Client: My target is a DUF3077 domain-containing protein from Pseudomonadaceae: MTAPIKTAVCPIDTYDHLTQARQILHWVEAVNWAAQEAKKAGFEHRASSLVNLGQYLADDWANHFDCQAEQLANAHGLNK

My starting antibody Fv is: VH: QVQLLESGAVLARPGTSVKISCKASGFNFTRYWIHWVKQRPGQGLEWIGGNKLQKGKTMYDPKFQGRVTITADTSTSTVFMELSSLRSEDTAVYYCARLQHPSFQYWGQGTLVTVSS VL: DIQMTQSPSSLSASVGDRVTITCKASQDVFIALSWYQQKPEKAPKSLIYYADNLADGVPSRFSGSGSGTDYTLTISSLQPEDFATYYCLQFFGASWTFGGGTKVEIK

The two are predicted to dock like this:
């Protein structure tokens, strides 16, 4: 029998986490929009660079959140 | 703590090759882009290329493509940069750096490569 | 290849001065730009990522701004430890390009 493990959730940390995620999604949206506009305008190399930038940004922040999720899972035994 | 520890200074002759190591500790280096940056004595910074093992991706600056190879050894958590056909203008300090929040947040201490006859 | 023109190449300023360093790209880099500080015989240190985001542990007197082709690093009140060379980096293109550097000397 295991008691639930509960860590105090800091509302400021949660707020910061959510606003950070929102900011990242807005960046990806903006880059994707710019890539579509570049493609419509016939700037193929610019469009390709914008797609690569979007992938790069998304990959970086996905890895960041993945690491944070691992830390949280380890602290609460969620990954076993 | 995140650390990147580079191999020691190298003296090489023109036309030969050099292989520099960058040992990662405190993080799983396969999940991050590790890049290499050149700095000639008294000069600015120049990007060479980078590698991310988890994605199976490598990128090189065209000026170095064909002469530079970036590899890794996961058992030792080490990234390598090999530069071939050395010339005098390859005399420089070579840094490895970890990319995060698309900037180089962590840097090795630099490896001086001297190319002389 | 995207050229980065950094200016000035050097400057002298007094402690407490506001210092402004600019990088101009040959084409739009869509805020894919970062700033670095390098002291003599040391590795560079990240200051600003994605044009205007302060890196961890960097004092709040540093700030970045700009968009399109024009980007600026500002030091609001220069301190003695800010003697260094500053570089921008664009990471938009297939080849990543540093600016030529700005050497900041304290009077």
């Amino acid at each position: 029998m295991t008691a639930p493990i509960k860590t105090a959730v800091c509302p400021i940390d949660t707020y910061d986490h959510l606003t950070q995620a929102r900011q990242i999604l807005h960046w990806v949206e903006a880059v994707n929009w710019a890539a579509q506009e570049a493609k419509k305008a016939g700037f193929e190399h610019r469009a390709s660079s914008l797609v690569n930038l979007g992938q790069y940004l998304a990959d970086d922040w996905a890895n960041h959140f993945d690491c944070q999720a691992e830390q949280l899972a380890n602290a609460h035994g969620l990954n076993k | 703590q995140v650390q990147l520890l580079e191999s020691g200074a190298v003296l090489a002759r023109p036309g030969t090759s050099v292989k520099i190591s960058c040992k990662a500790s405190g993080f799983n280096f396969t999940r991050y882009w590790i890049h290499w940056v050149k700095q000639r004595p008294g000069q600015g910074l120049e990007w060479i290329g980078g590698n991310k093992l988890q994605k199976g991706k490598t990128m090189y600056d065209p000026k170095f493509q064909g002469r530079v190879t970036i590899t890794a050894d996961t058992s030792t958590s080490t990234v390598f940069m090999e530069l071939s056909s050395l010339r005098s203008e390859d005399t420089a300090v070579y840094y490895c750096a970890r990319l995060q929040h698309p900037s180089f947040q962590y840097w090795g201490q630099g490896t001086l490569v001297t190319v002389s006859s | 290849d995207i050229q980065m023109t950094q200016s000035p190449s050097s400057l002298s300023a007094s402690v407490g001065d506001r210092v402004t360093i600019t990088c101009k790209a040959s084409q739009d880099v869509f805020i894919a730009l970062s700033w670095y500080q390098q002291k003599p015989e040391k590795a560079p240190k990240s200051l600003i990522y994605y044009a205007d985001n302060l890196a961890d542990g960097v004092p709040s007197r540093f700030s970045g701004s700009g968009s399109g082709t024009d980007y600026t690093l500002t030091i609001s009140s220069l301190q003695p430890e800010d003697f260094a060379t500053y570089y921008c980096l664009q990471f938009f293109g297939a080849s990543w390009t540093f600016g030529g550097g700005t050497k900041v000397e304290i009077k």

How does it sit?

Consultant: Every structure and effect on binding here is computed, not measured. Numbering is sequential along each chain; H: and L: mark the antibody's heavy and light chains, and target residues have no prefix.

The Fv lies across target helices. Light-chain aromatics cover a hydrophobic patch including W27, L50, L53 and L57. Heavy-chain loops surround Y56, hydrogen-bond to D60 and N63, and form salt bridges with D59, D66 and E70.

Client: Take R to Y at position H:31. This CDR-H1 arginine rests against N63 and pairs with D66 and E70.

Consultant: The candidate ranks worse. Its placement is uncertain, but tyrosine cannot form those salt bridges, a plausible cost.

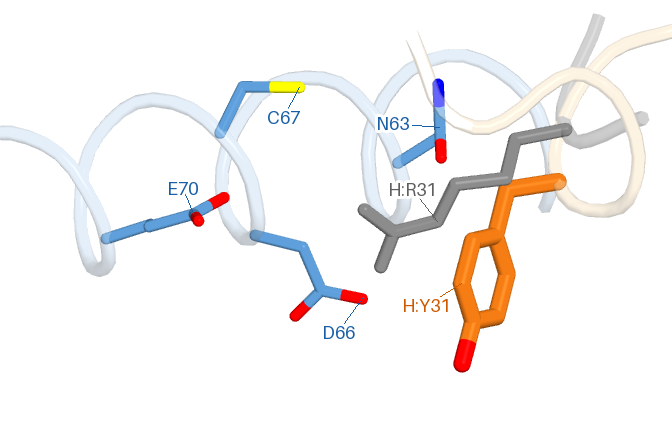
R to Y at H:31 near N63, D66 and E70, with the old side chain gray, the new orange and target residues blue. Here and below, any dashes link polar atoms that lie close in one sampled model; the text follows the consensus of the predictions, so the two can differ.

Client: What about F to W at position L:91, in CDR-L3, where phenylalanine touches L53?

Consultant: Predicted affinity decreases. The larger ring may fit poorly, though the modelled complex is too unreliable to tell.

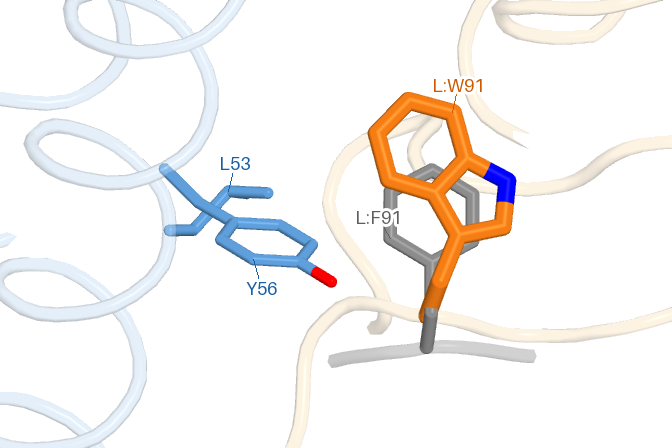
F to W at L:91 near L53 and Y56, overlaid on the parent's pose.

Client: And P to L at position H:102? That CDR-H3 proline only grazes Y56, L57 and D60.

Consultant: This is predicted to improve binding greatly and becomes the parent sequence. Leucine packs against Y56 and hydrogen-bonds to it through the backbone, probably using the amide hydrogen proline lacks. H:H101 also gains a backbone bond to Y56, and L:Y50 bonds to D60 and W61, although some light-chain packing goes.

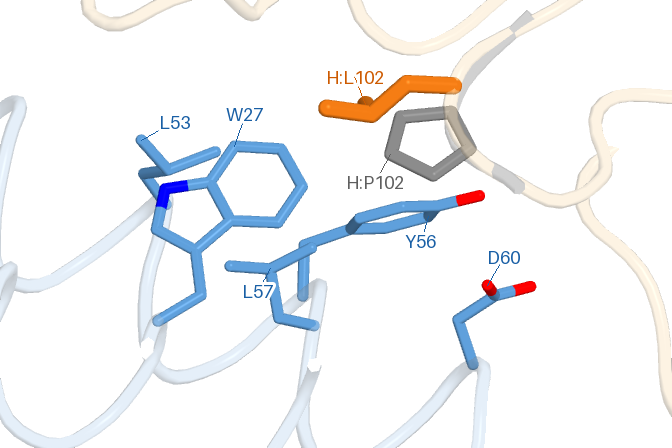
P to L at H:102 near Y56, L57 and D60.

Client: How about W to G at position L:96? In this parent, the tryptophan has no lasting target contact.

Consultant: It ranks far worse. Glycine makes no contact either, and both CDR-H3 backbone bonds to Y56 disappear, suggesting the ring supports that loop here.

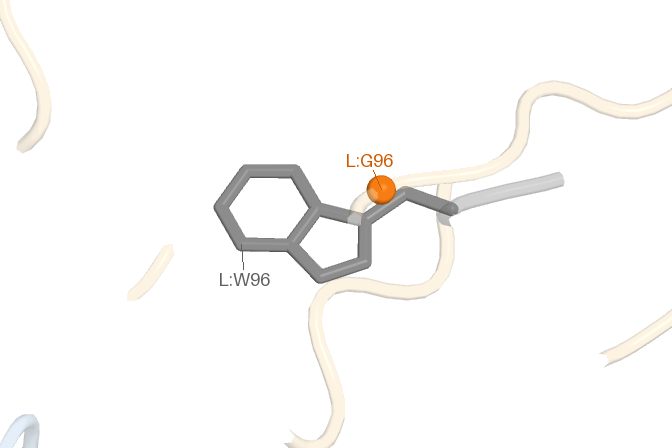
W to G at L:96, with no target residue close enough to draw.

Client: Consider L to D at position H:99, where the CDR-H3 leucine lies against Y56.

Consultant: Predicted affinity increases, so this is the new parent sequence. Aspartate keeps the packing and adds a hydrogen bond, likely suiting the tyrosine's hydroxyl. H:K57 gains a bond to Q55, while H:H101 loses its backbone bond to Y56.

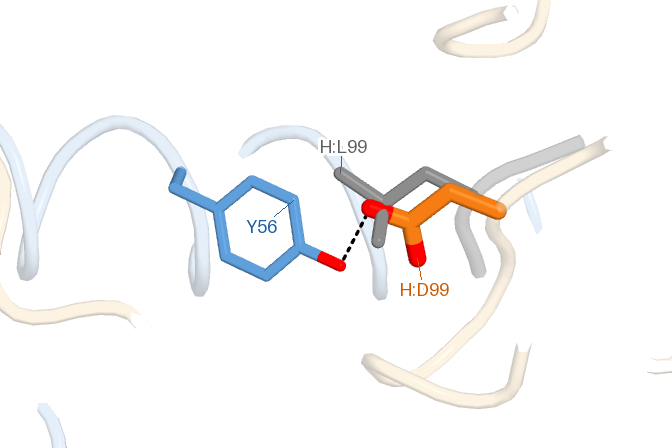
L to D at H:99 beside Y56.

Client: Suppose we combine S to R at position H:103, A to I at L:51, S to P at L:95 and W to G at L:96. Only the tryptophan holds a contact, now with Y56.

Consultant: The candidate ranks better, and all four edits enter the parent sequence. No new side chain steadily touches the target, but H:H101 and H:L102 regain contacts with Y56, and L:D28 bonds to R46. The loops may settle differently, though no single edit can take credit. Glycine's effect at L:96 apparently depends on its surroundings.

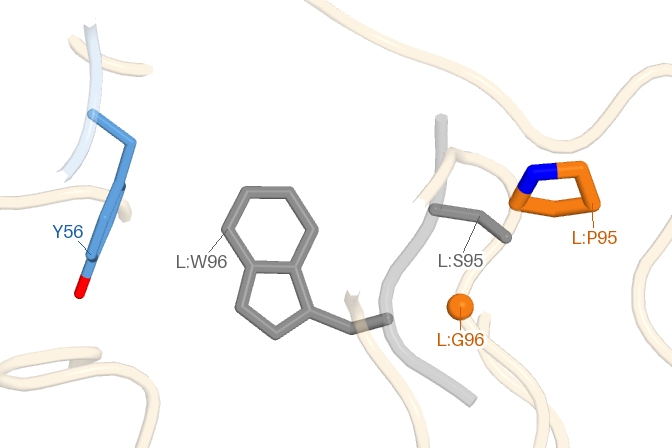
W to G at L:96 and S to P at L:95, with Y56.

Client: What of I to D at position L:31? This CDR-L1 isoleucine packs against W27 and L57.

Consultant: That is predicted to impair binding. Aspartate touches W27 but loses L57, and a charge probably suits this greasy patch poorly.

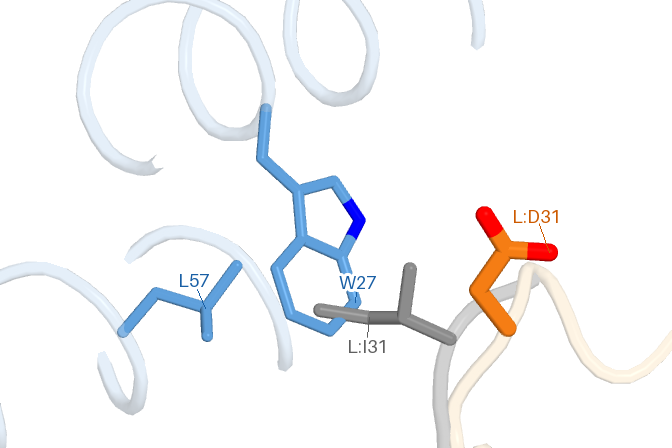
I to D at L:31 near W27 and L57.

Client: Now take R to K at position H:31, K to I at H:57, Q to P at H:100 and L to H at H:102. The arginine bonds to N63 and D66, the lysine to Q55 and the leucine to Y56; the glutamine skims Y56, D60 and H64.

Consultant: It is predicted to bind much worse. H:K31 keeps the salt bridge and H:H102 the Y56 contacts, but hydrogen bonds from H:31 to N63 and H:57 to Q55 vanish. Proline might also strain CDR-H3; the effects cannot be separated.

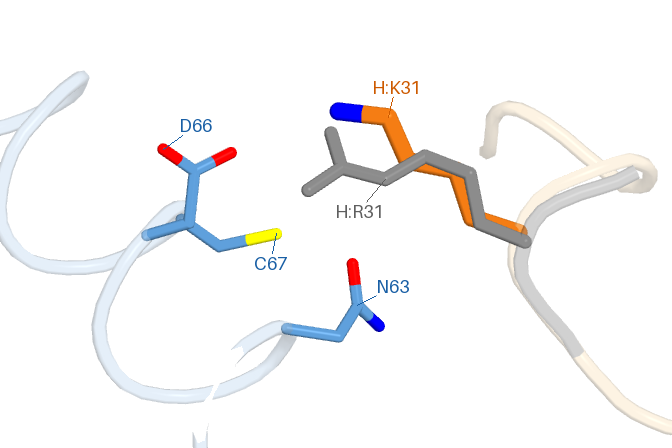
R to K at H:31 near N63, D66 and C67.

Client: What if R to K at position H:31 and Q to P at H:100 accompany Y to F at H:32 and R to Y at H:103? H:Y32 hydrogen-bonds to N63; H:R103 has no stable contact.

Consultant: Predicted affinity decreases sharply. Both CDR-H1 hydrogen bonds to N63 go, and H:Y103 adds no contact. The two recurring edits are suspects, but neither is isolated.

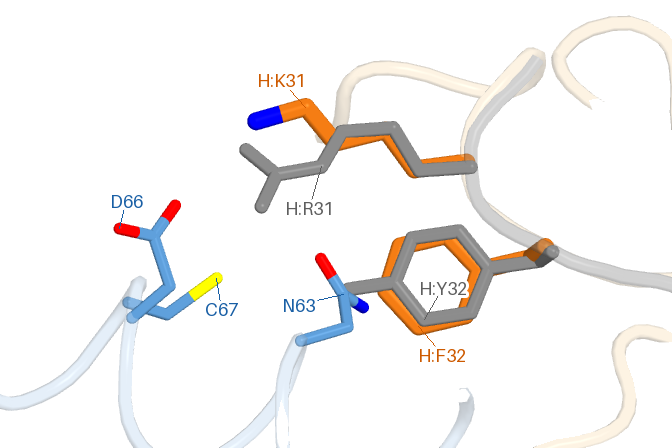
R to K at H:31 and Y to F at H:32 near N63 and D66.

Client: And T to I at position H:58, a CDR-H2 residue without a persistent target contact?

Consultant: The ranking is essentially unchanged, so the parent sequence stays. Isoleucine also remains off the target, probably explaining the indifference.

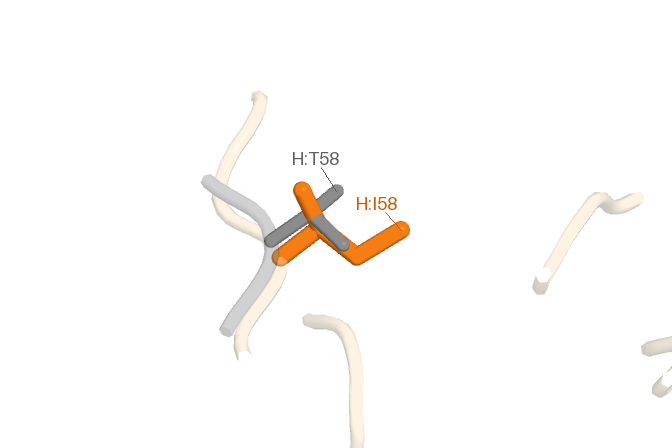
T to I at H:58, with no target residue near enough to show.

Client: How does I to N at position L:31 fare, replacing the isoleucine against W27 and L57?

Consultant: It is predicted to bind worse. Asparagine keeps only W27, and several light-chain contacts with R46 go. Since it is neutral, lost hydrophobic packing explains both this and the aspartate result better than charge alone.

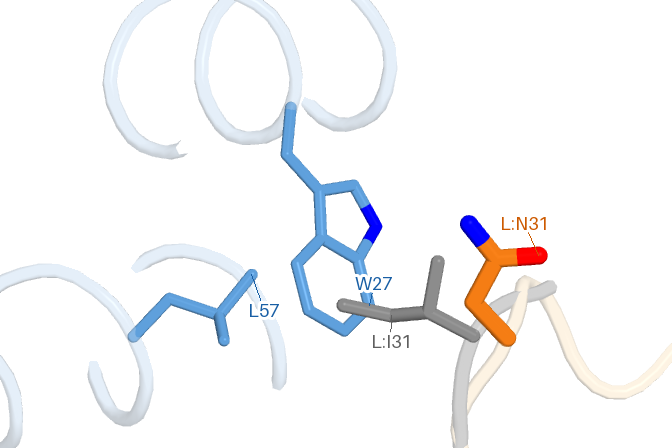
I to N at L:31 near W27 and L57.

Client: Take H to Y at position H:101. The histidine bonds to Y56, D60 and H64 and packs against D60, W61 and H64.

Consultant: This ranks worse. Tyrosine retains the backbone bonds, the H64 bond and W61 packing, but loses the side-chain bond to D60 and some packing. The compact imidazole seems better matched to that acid.

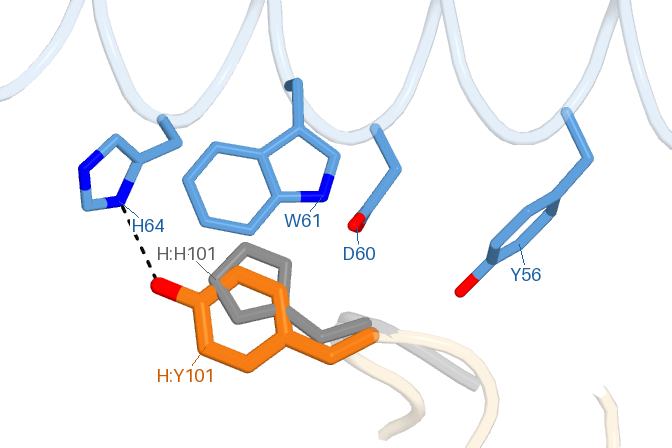
H to Y at H:101 among Y56, D60, W61 and H64.

Client: Consider R to K at position H:31, Q to P at H:100 and L to H at H:102, which contact the target as before, plus D to S at L:52, which makes no regular contact.

Consultant: The combination is predicted to impair binding severely. H:31 again loses its N63 hydrogen bond, and H:D99 stops packing on Y56. Suspicion of the lysine and proline pairing grows, without singling out either.

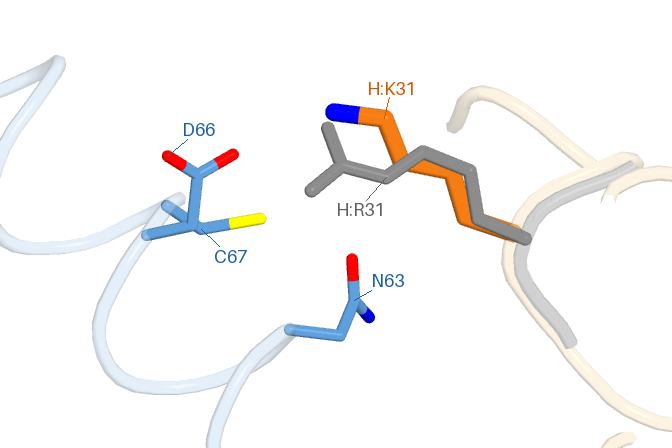
R to K at H:31 beside N63, D66 and C67.

Client: What about Y to F at position H:32 alone, removing the hydroxyl from the residue bonded to N63?

Consultant: Predicted affinity holds about level, and the parent sequence stands. Phenylalanine merely brushes N63, so that hydrogen bond appears dispensable.

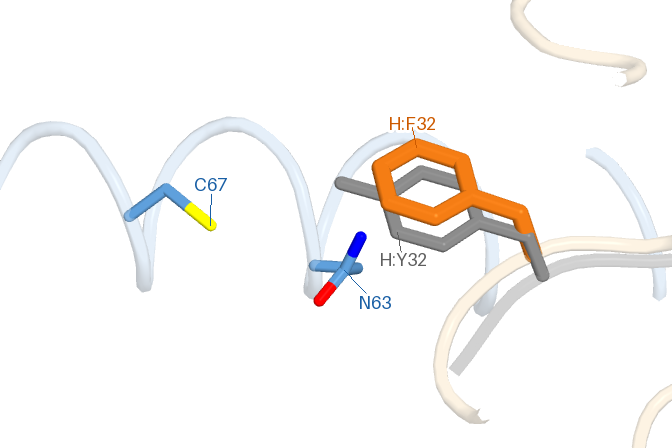
Y to F at H:32 near N63 and C67.

Client: Suppose we make D to I at position H:99, D to E at L:28, I to L at L:31 and G to H at L:93. The old residues respectively bond to Y56, bond to R46, pack against W27 and L57, and graze S49.

Consultant: That ranks far worse. L:E28 gains a salt bridge to R46 and L:H93 a bond to S49, but H:I99 loses the Y56 bond and L:L31 misses L57. Those losses may outweigh the gains.

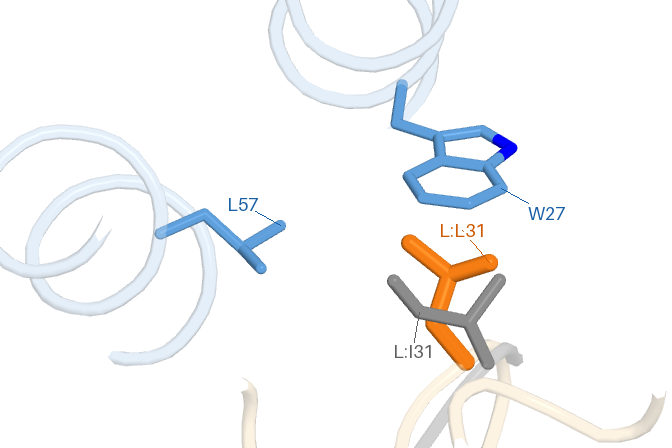
I to L at L:31 near W27 and L57.

Client: And G to H at position L:93 by itself, where glycine scarcely meets S49?

Consultant: It ranks about the same and is not kept. Histidine bonds to and packs against S49, perhaps offset by L:F92 losing R46.

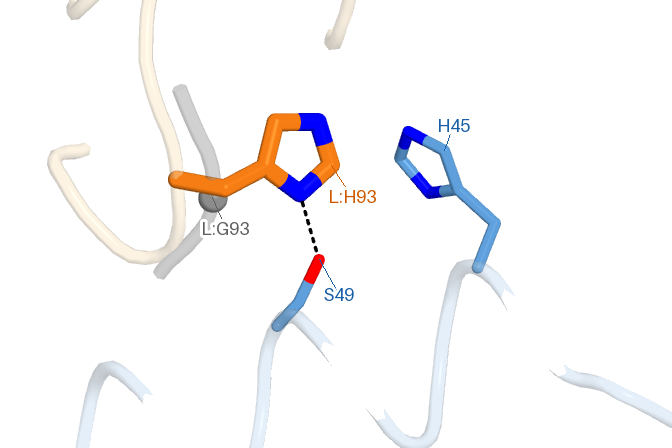
G to H at L:93 near H45 and S49.

Client: What of Y to W at position H:32, Q to N at L:27, I to V at L:31 and F to S at L:92? The tyrosine bonds to N63 and the glutamine to R46; the isoleucine covers W27 and L57, the phenylalanine R46, S49, L50 and L53.

Consultant: Predicted affinity decreases. Both hydrogen bonds go, valine misses L57, and serine hardly reaches the helix. Reduced hydrophobic coverage is a plausible cause, though the edits are confounded.

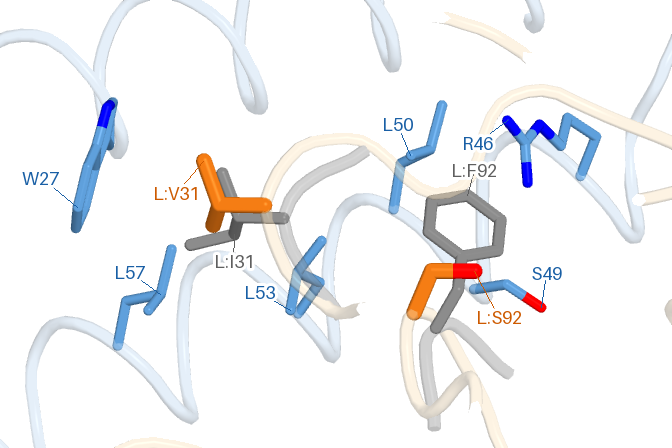
F to S at L:92 and I to V at L:31, with W27, R46, L50, L53 and L57.

Client: Which design comes out best?

Consultant: The one carrying H:D99, H:L102, H:R103, L:I51, L:P95 and L:G96. It ranks far better than the start, with a confidently modelled interface: VH: QVQLLESGAVLARPGTSVKISCKASGFNFTRYWIHWVKQRPGQGLEWIGGNKLQKGKTMYDPKFQGRVTITADTSTSTVFMELSSLRSEDTAVYYCARDQHLRFQYWGQGTLVTVSS VL: DIQMTQSPSSLSASVGDRVTITCKASQDVFIALSWYQQKPEKAPKSLIYYIDNLADGVPSRFSGSGSGTDYTLTISSLQPEDFATYYCLQFFGAPGTFGGGTKVEIK

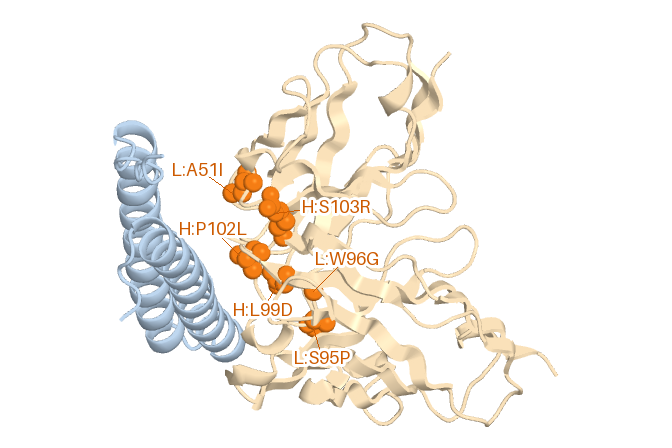
The final complex, target pale blue and binder pale orange, with changed side chains as orange spheres.

Client: So what does this target want?

Consultant: The predictions favor a CDR-H3 that grips Y56 and D60: aspartate at H:99 for hydrogen bonding, histidine at H:101, and leucine with its available backbone amide at H:102. They favor isoleucine at L:31, spanning W27 and L57. The best design also keeps aromatics at L:30, L:50 and L:92 over the hydrophobic patch, lysines at H:52 and H:55 facing D59, and arginine at H:31 facing N63 and D66.

They disfavor polar residues at L:31, tyrosine at H:31 or H:101, tryptophan at L:91, and combinations containing H:K31 with H:P100. Glycine at L:96 is favored only in the company of other edits, while H:32, H:58 and L:93 offer some latitude.